Side-chain recognition between a nanobody and H-NS/StpA-binding protein 2

The starting design is a nanobody (VHH) whose position on its target, H-NS/StpA-binding protein 2 from Serratia, cannot be modelled with confidence. All structures and binding effects described here are computed estimates that only experiments could confirm.

Target sequence: MTTTLEYLMTFRKCSSLDSLEKVYDKLHYSIDNDTEMGNMYRAADHRRAELVSGKLFDLGKIPKTLWARVL

Starting design: QVQLVESGGGLVQAGGSLRLSCAASGSRYPLPVMGWYRQAPGKQRELVAAISLSGYAAYGDFVKGRFTISRGNAKNTVYLQMNSLSVEDTAVYYCAAALRISRRGGYDYWGQGTQVTVSS

Structure prediction before any mutation:
């Protein structure tokens, strides 16, 4: 079972939104487990927020005001 | 193919409340972003609220704390609790969903809409 944190570590290898979206697309088409897909989606959301802000955050620690910029 | 079906719309008196529901079918996986847009006659469609799988929400400025979006964890279902309604909230309300949180207006799937009418 690949966790949200494990997917986040994979996405943290990406330094741009463009490279993140390429990795996201590959994972979206390859994952066949609902729980792992949800974990991947949560990690991708987190990493997108990090890339937009230029800061790293622990899971669950992204400020609500930052989410207004990405949603 | 993903289909979104709205329910809970109708006629309500000003100051009243409604709860809208939207269910998605045809997706094997939880949809990453779900939300609500509205369109009144002669106006452009505008964001009411959106929510991610992680439970983070954003609201249109006009909401001013009156509406709350929430999401069923085990289901691709999203809810909009609408309180303190005024006639300015009269519109067709559309459920929408996207495969990733990015770029406003980039939603991939749309419902047919449910009418909300607020009477004085």
């Amino acid at each position: 079972m690949t966790t949200t944190l494990e997917y986040l570590m994979t996405f943290r290898k990406c330094s741009s939104l463009d490279s993140l979206e390429k990795v996201y697309d590959k994972l979206h088409y390859s994952i066949d487990n609902d729980t792992e897909m949800g974990n991947m989606y949560r990690a991708a959301d987190h990493r997108r927020a990090e890339l937009v802000s230029g800061k790293l955050f622990d899971l669950g620690k992204i400020p609500k005001t930052l989410w207004a910029r990405v949603l | 193919q993903v289909q979104l079906v709205e329910s809970g719309g109708g006629l309500v008196q000003a100051g009243g409340s409604l709860r809208l529901s939207c269910a998605a079918s045809g997706s094997r996986y939880p949809l990453p972003v779900m939300g609500w847009y509205r369109q009144a006659p002669g106006k452009q469609r505008e964001l009411v609220a959106a929510i991610s799988l992680s439970g983070y929400a954003a609201y249109g400025d006009f909401v001013k704390g009156r509406f709350t979006i929430s999401r069923g964890n085990a289901k691709n279902t999203v809810y909009l609790q609408m309180n303190s309604l005024s006639v300015e909230d009269t519109a067709v309300y559309y459920c929408a969903a996207a495969l990733r949180i990015s770029r406003r207006g980039g939603y991939d799937y749309w419902g047919q809409g449910t009418q909300v009418t607020v009477s004085s």

Residues are numbered sequentially along each chain, without an antibody numbering scheme, and CDR1, CDR2 and CDR3 are the binder's three recognition loops. Each variant is made from the best design so far and compared with it.

1. The first variant changes serine 52 to leucine in the binder's CDR2, where the serine has no identifiable target partner. Predicted binding stays about the same, and the starting design is kept. The binder's placement remains uncertain, so there are no reliable contacts to interpret.

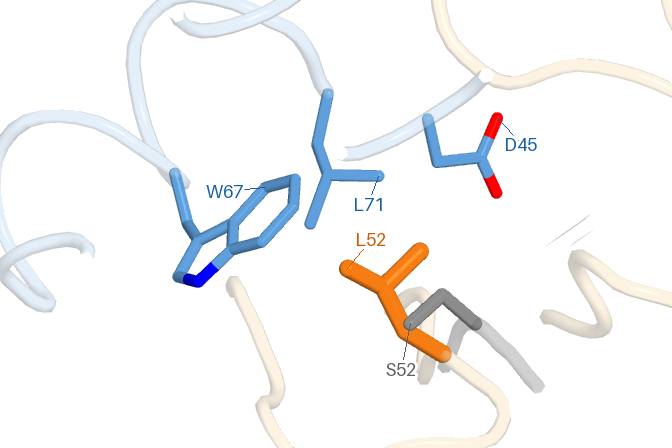
Binder serine 52 to leucine, with the old side chain in gray, the new one in orange, and target Asp45, Trp67 and Leu71 in blue. Here and below, any dashes link polar atoms that lie close in one sampled model; the text counts only contacts that most of the models share.

2. In the same loop, serine 54 to lysine replaces another residue whose contacts are unknown. Predicted binding is weaker, and the serine stays. Lysine adds both length and positive charge, but without a settled arrangement of the two proteins, neither can be tied to the loss.

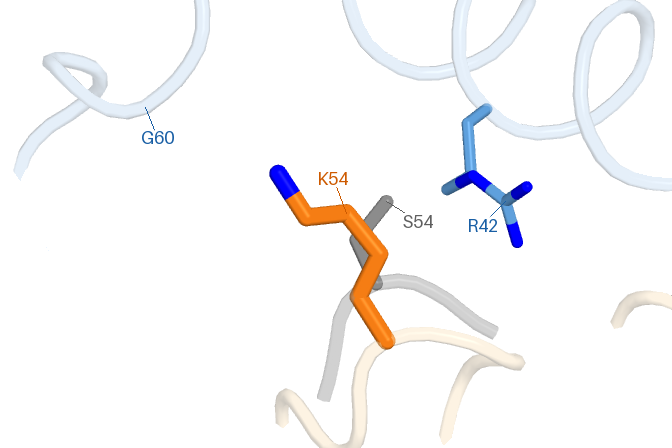
Binder serine 54 to lysine, shown with target Arg42 and Gly60.

3. Tyrosine 56 to asparagine exchanges an aromatic CDR2 residue, also without assignable contacts, for a short amide. The substitution is predicted to boost binding greatly, and this variant becomes the best design so far. The binder now takes a defined position, with its Asn56 lying against target Trp67 and hydrogen bonding to it. The new bond may help, or the tyrosine ring may simply have been too large for this site.

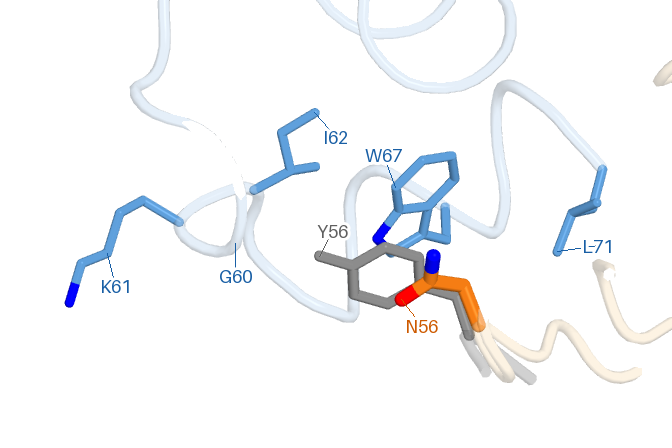
Binder tyrosine 56 to asparagine, shown with target Gly60, Lys61, Ile62, Trp67 and Leu71.

4. Binder Ser52 now grazes target Asp45 and Leu71. With serine 52 to lysine, predicted binding is much weaker, and the variant is set aside. The binder loses its defined position, which leaves the cause unclear. A nearby aspartate is evidently no guarantee that a long, positively charged side chain will fit.

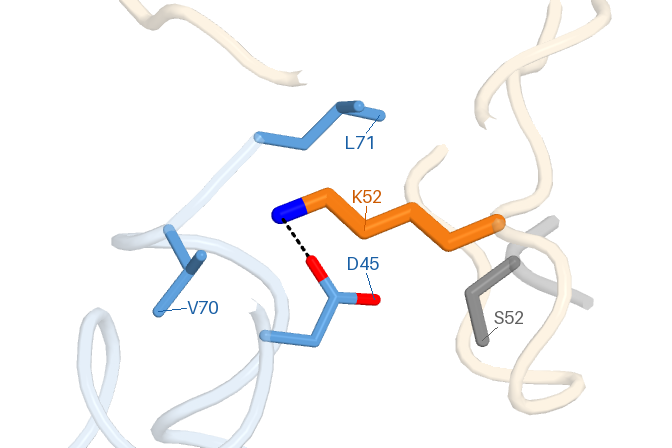
Binder serine 52 to lysine, shown with target Asp45, Val70 and Leu71.

5. This variant combines alanine 58 to arginine in CDR2 with isoleucine 101 to leucine in CDR3. The alanine rests on target Ala68 and Leu71, and the isoleucine on target Asp45, Val70 and Leu71. The pair is predicted to diminish binding and is not kept. No dependable placement remains. Arginine may suit the nonpolar patch poorly, but its effect cannot be separated from that of the leucine.

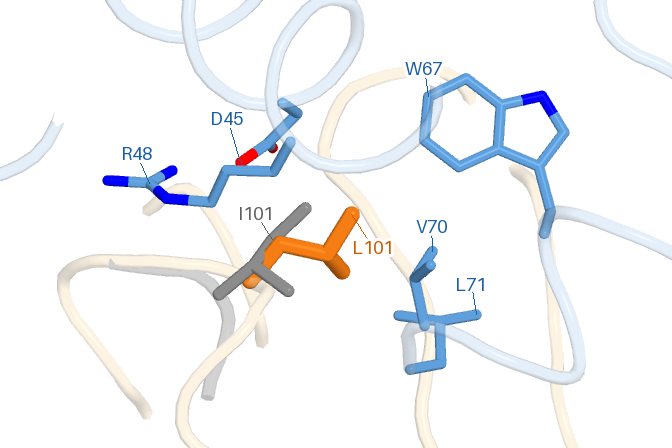
Binder isoleucine 101 to leucine, shown with target Asp45, Arg48, Trp67, Val70 and Leu71.

6. In CDR1, arginine 28 to lysine alters a binder residue that only brushes target Asp32 and Asp34. Predicted binding is essentially unchanged, and the arginine stays. The lysine finds no lasting partner, suggesting that this position contributes little in the present arrangement.

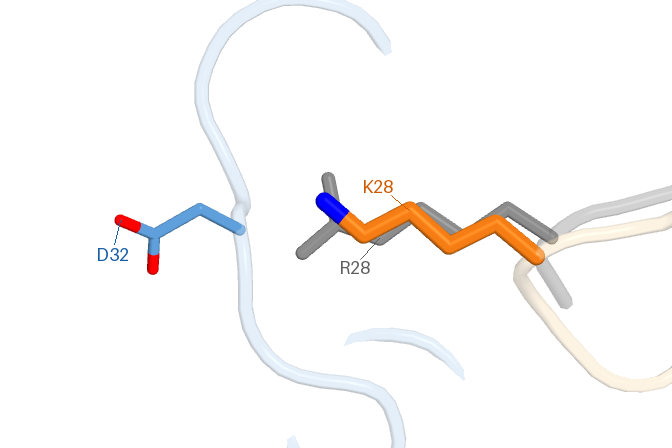
Binder arginine 28 to lysine, shown with target Asp32.

7. Asparagine 56 to tryptophan replaces the CDR2 amide that touches and hydrogen bonds to target Trp67. Predicted binding is far weaker, so the asparagine is retained. As with tyrosine at this position, the binder cannot be placed reliably. The two results together suggest too little room for a large aromatic ring.

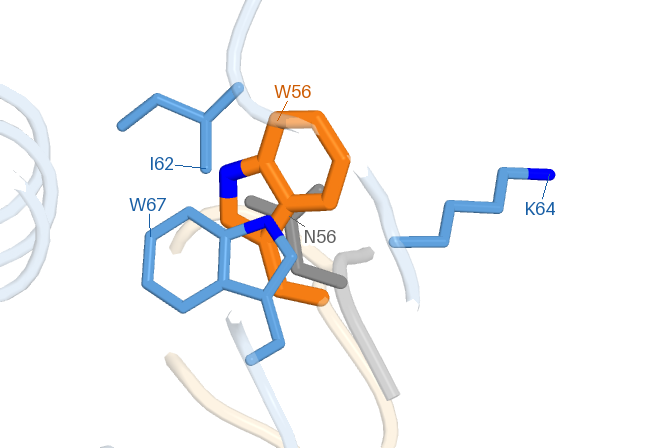
Binder asparagine 56 to tryptophan, shown with target Ile62, Lys64 and Trp67.

8. Serine 54 to glutamate is paired with isoleucine 101 to glutamine. The binder's serine lies against target Arg42, and its isoleucine against target Asp45, Val70 and Leu71. Predicted binding holds about level, and neither substitution is carried forward. Binder Glu54 still meets target Arg42, while Gln101 only skims target Glu21. Binder Leu99 gains contact with target His28, and binder Arg100 is no longer near the like-charged target Arg48. These changes may offset the lost nonpolar contacts.

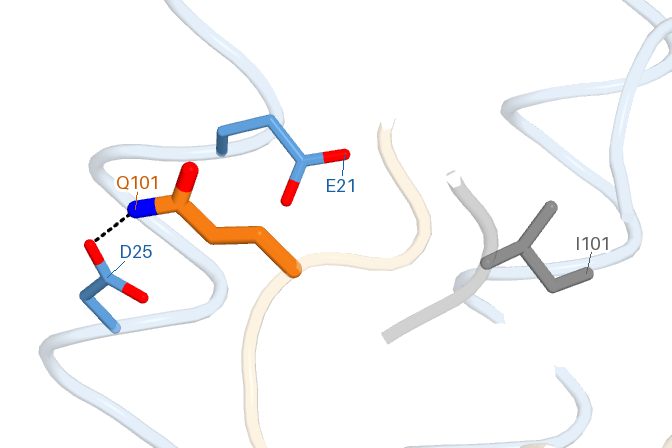
Binder isoleucine 101 to glutamine, with the old binder overlaid on the new pose, shown with target Glu21 and Asp25.

9. Alanine 58 to isoleucine enlarges the CDR2 side chain that sits on target Ala68 and Leu71. This is predicted to diminish binding, and the alanine stays. The isoleucine keeps both partners and adds target Trp67, while binder Pro30 gains a backbone hydrogen bond to target Tyr41. These extra contacts do not explain the loss, although a branched side chain may be awkward where a methyl group suffices.

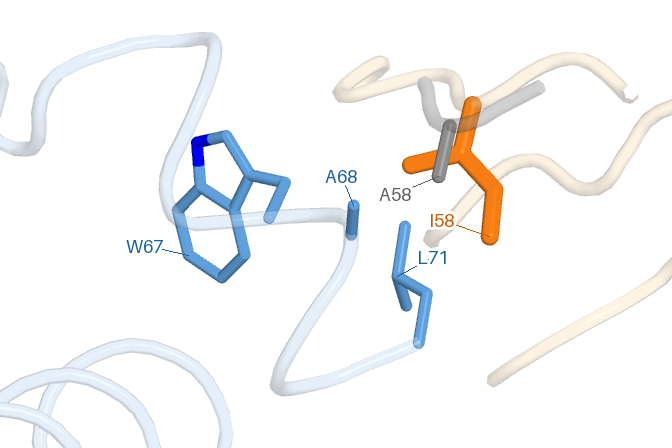
Binder alanine 58 to isoleucine, shown with target Trp67, Ala68 and Leu71.

10. Serine 52 to tryptophan puts a large ring where the binder makes only glancing contact with target Asp45 and Leu71. Predicted binding is little changed, and the serine is kept. The tryptophan spreads over target Asp45, Trp67, Val70 and Leu71, and binder Leu47 and Ala50 also reach Leu71. However, binder Ala58 loses target Leu71, and binder Ile101 loses target Asp45 and Val70. The ring appears to trade one set of contacts for another.

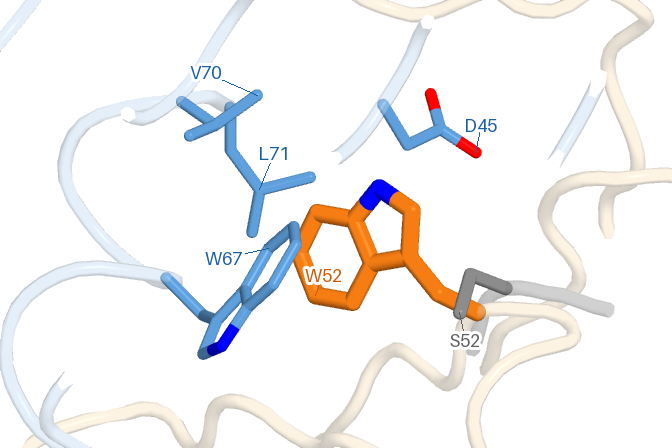
Binder serine 52 to tryptophan, shown with target Asp45, Trp67, Val70 and Leu71.

11. In CDR3, serine 102 to isoleucine changes a residue in marginal contact with target Val70. The variant is predicted to bind about equally well and is not adopted. The isoleucine settles against target Arg48, Val52 and Val70, and binder Ile101 adds target Arg48 and Trp67. The contacts do not reveal why this added packing brings no benefit.

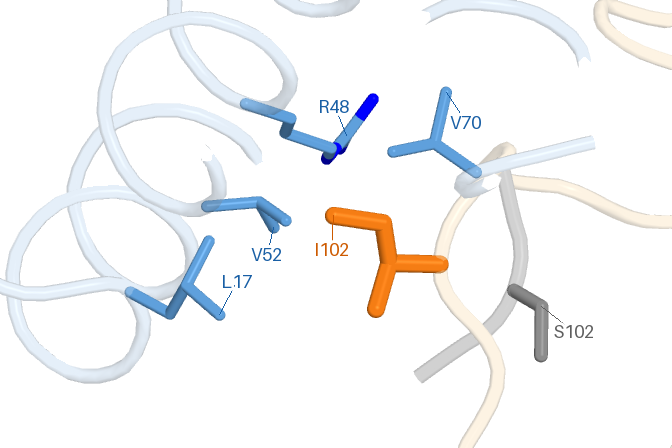
Binder serine 102 to isoleucine, shown with target Leu17, Arg48, Val52 and Val70.

12. Serine 54 to glycine removes the CDR2 side chain that leans on target Arg42. Predicted binding is much stronger, making this the best design so far. The glycine only grazes target Tyr41, Arg42 and Asp45, but the binder shifts, and its Ser52 now hydrogen bonds to target Asp45 and meets target Leu71. Binder Tyr29 leaves target Asp34 and Met37 for the target's own Tyr29, and binder Pro32 leaves target Tyr41. Glycine's small size and backbone freedom probably let CDR2 sit more snugly.

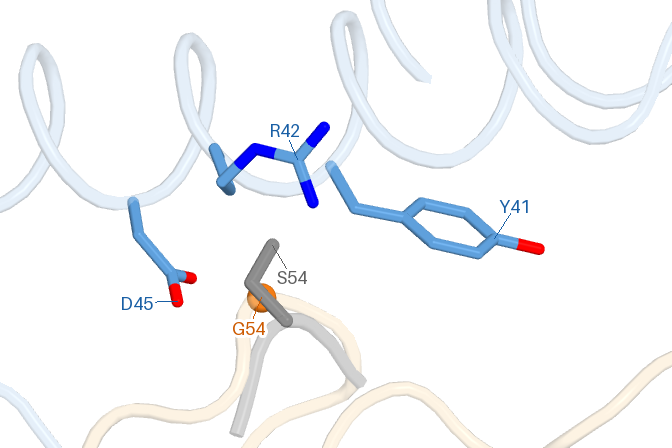
Binder serine 54 to glycine, with the old binder overlaid on the new pose, shown with target Tyr41, Arg42 and Asp45.

13. Serine 102 to threonine adds a methyl group to the CDR3 residue that just reaches target Val70. There is no appreciable change in predicted binding, and the serine remains. The threonine lightly brushes target Leu17, Asp18 and Glu21, and binder Gly54 gains a backbone hydrogen bond to target Asp45. With isoleucine also neutral, binder position 102 seems permissive.

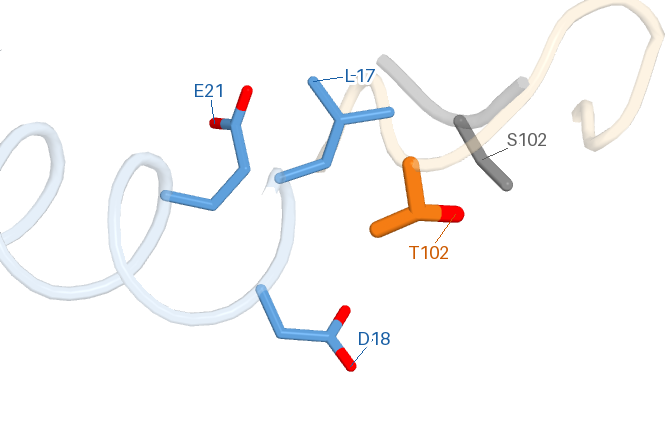
Binder serine 102 to threonine, shown with target Leu17, Asp18 and Glu21.

14. Glycine 54 to tyrosine comes together with isoleucine 101 to arginine. The binder's glycine skims target Tyr41, Arg42 and Asp45, while its isoleucine nestles against target Arg48, Val70 and Leu71. The combination is predicted to diminish binding sharply and is dropped. Binder Tyr54 contacts target Arg42 and makes a backbone hydrogen bond to target Asp45, binder Arg101 hydrogen bonds to the backbone of target Val70, and binder Ser52 loses target Leu71. Crowding in CDR2, lost packing in CDR3, or both could be responsible.

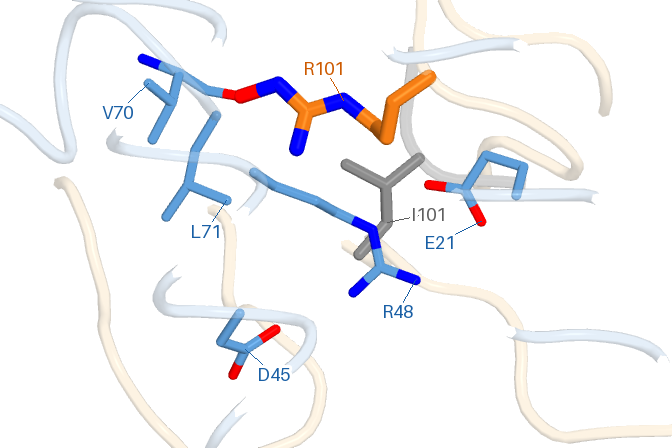
Binder isoleucine 101 to arginine, shown with target Glu21, Asp45, Arg48, Val70 and Leu71.

15. Asparagine 56 to alanine trims a binder residue that now hydrogen bonds to target Asp45 and rests on target Trp67. Predicted binding is about the same, and the asparagine is kept. The alanine touches both partners without the hydrogen bond, and binder Ser52 loses target Leu71. Set beside the tyrosine and tryptophan results, this suggests that compactness matters more here than hydrogen bonding.

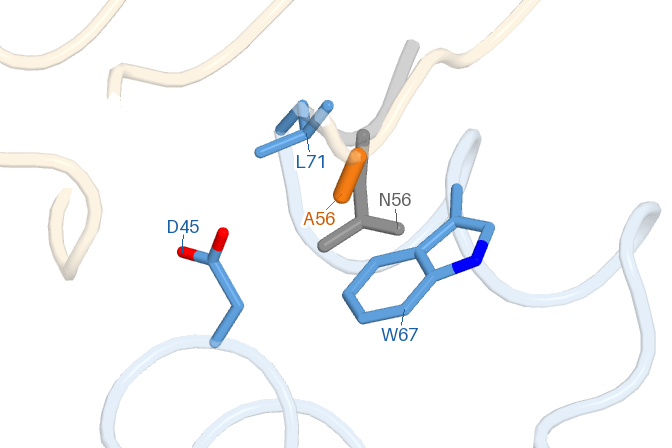
Binder asparagine 56 to alanine, shown with target Asp45, Trp67 and Leu71.

16. Serine 52 to histidine and alanine 58 to methionine enlarge two CDR2 residues. The serine hydrogen bonds to target Asp45 and touches Leu71, and the alanine contacts target Trp67, Ala68 and Leu71. Predicted binding is weaker, and neither substitution is kept. The histidine retains the serine's interactions and adds target Trp67, which the methionine loses. The binder shifts, bringing CDR1 onto target Met37 and Tyr41, while its Asn56 loses the bond to target Asp45 and its Ile101 leaves target Leu71. Added bulk at either position may cause the displacement.

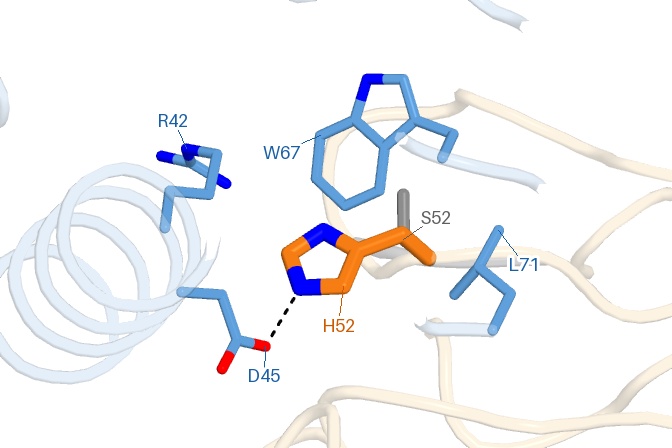
Binder serine 52 to histidine, with the old binder overlaid on the new pose, shown with target Arg42, Asp45, Trp67 and Leu71.

17. Serine 52 to tyrosine changes only the binder residue that bridges target Asp45 and Leu71. Predicted binding is far weaker, and the serine stays. The ring covers target Asp45, Trp67, Val70 and Leu71 and hydrogen bonds to the Trp67 backbone. Binder Gly54 and Arg103 also gain hydrogen bonds. Yet binder Asn56 loses its bond to target Asp45, Ala58 its contact with target Leu71, and Arg100 its salt bridge to target Asp25. Tryptophan was tolerated before binder Gly54 was introduced, so the shifted interface may be less able to absorb a ring.

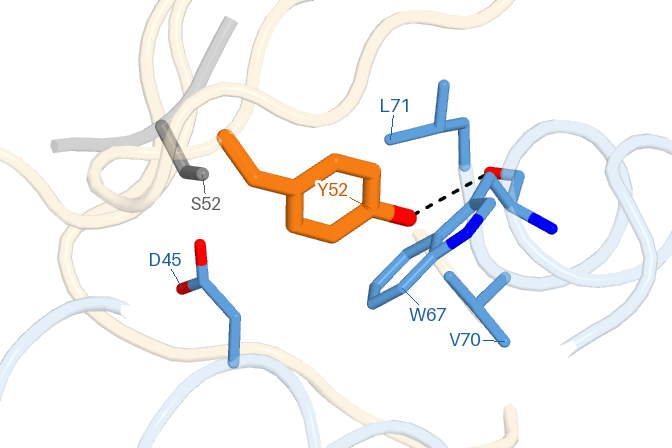
Binder serine 52 to tyrosine, shown with target Asp45, Trp67, Val70 and Leu71.

18. Leucine 53 to valine accompanies alanine 57 to threonine in CDR2. The leucine lies against target Tyr41, and the alanine faintly contacts target Lys64, Trp67 and Leu71. The pair is predicted to boost binding and gives the best design so far. The valine stays on target Tyr41, and the threonine grazes target Trp67 and Leu71. Binder Arg28 gains a salt bridge to target Asp25 and a backbone hydrogen bond to target Tyr29, while binder Tyr29 moves to target Tyr24. These CDR1 gains may outweigh packing lost at binder Ser52 and Ala58, but neither substitution can be credited alone.

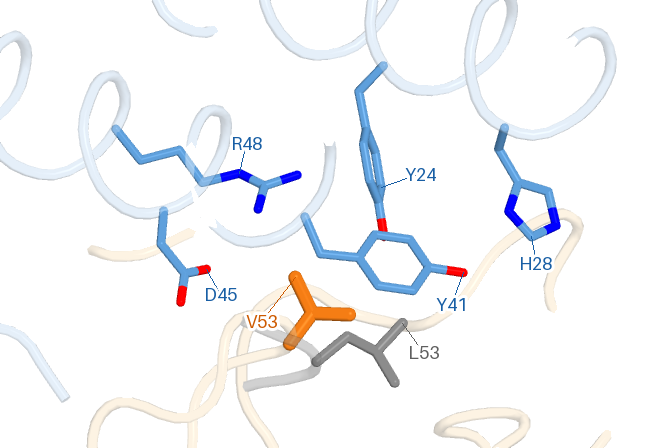
Binder leucine 53 to valine, shown with target Tyr24, His28, Tyr41, Asp45 and Arg48.

19. Arginine 28 to lysine recurs, now with the binder's arginine engaging target Asp25 and Tyr29. This time predicted binding is weaker, and the arginine is retained. The lysine merely brushes target Tyr29, binder Tyr29 loses target Tyr24, and binder Pro30 loses target His28. Arginine's reach and broad guanidinium group probably matter once it has a firm partner, which would explain why the same substitution was neutral earlier.

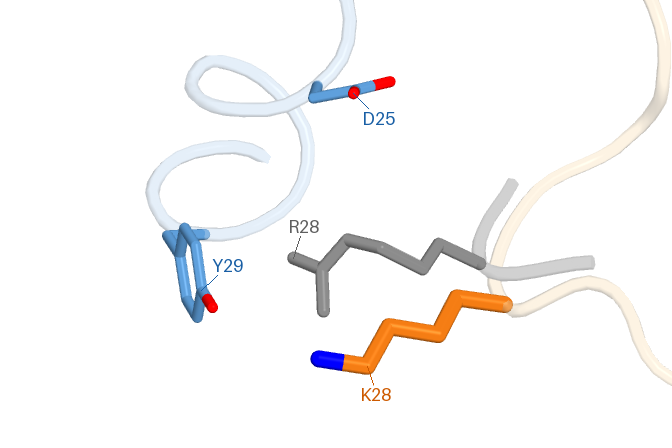
Binder arginine 28 to lysine, shown with target Asp25 and Tyr29.

The best design overall is variant 18, which differs from the start by Val53, Gly54, Asn56 and Thr57, all in the binder's CDR2. Its predicted binding is far stronger than that of the starting design, and its interface is modelled with confidence.

Final design: QVQLVESGGGLVQAGGSLRLSCAASGSRYPLPVMGWYRQAPGKQRELVAAISVGGNTAYGDFVKGRFTISRGNAKNTVYLQMNSLSVEDTAVYYCAAALRISRRGGYDYWGQGTQVTVSS

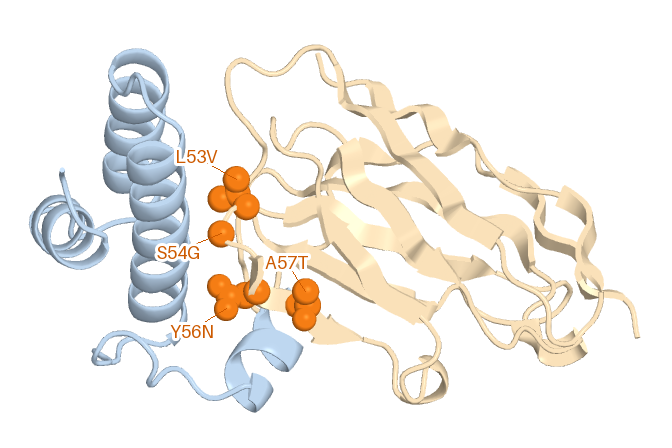
The whole final complex, with the target in pale blue, the binder in pale orange, and side chains that differ from the start as orange spheres.

Against this mostly helical site, the predictions favor a compact CDR2 seated on target Tyr41, Asp45, Trp67 and Leu71. The largest gains come from glycine at binder position 54 and a small residue at 56, where asparagine and alanine fare alike. Binder Ser52, Asn56 and the Gly54 backbone all hydrogen bond to target Asp45, while the small nonpolar Val33, Ala50 and Ala58 surround target Leu71. Binder Val53, favored together with Thr57, rests on target Tyr41.

In the other loops, the predictions favor arginine at binder position 28 when it can pair with target Asp25, supported by binder Tyr29 and Pro30 on target Tyr24 and His28. Binder Arg100 pairs with target Asp18, and Ile101 offers a nonpolar surface to target Arg48, Val70 and Leu71, though neither was varied alone. The choices to avoid in the binder are large aromatics at 56, lysine at 52 or 54, tyrosine at 52 alongside Gly54, and probably bulky residues at 54 or 58. Larger side chains often add contacts with this target without strengthening predicted binding.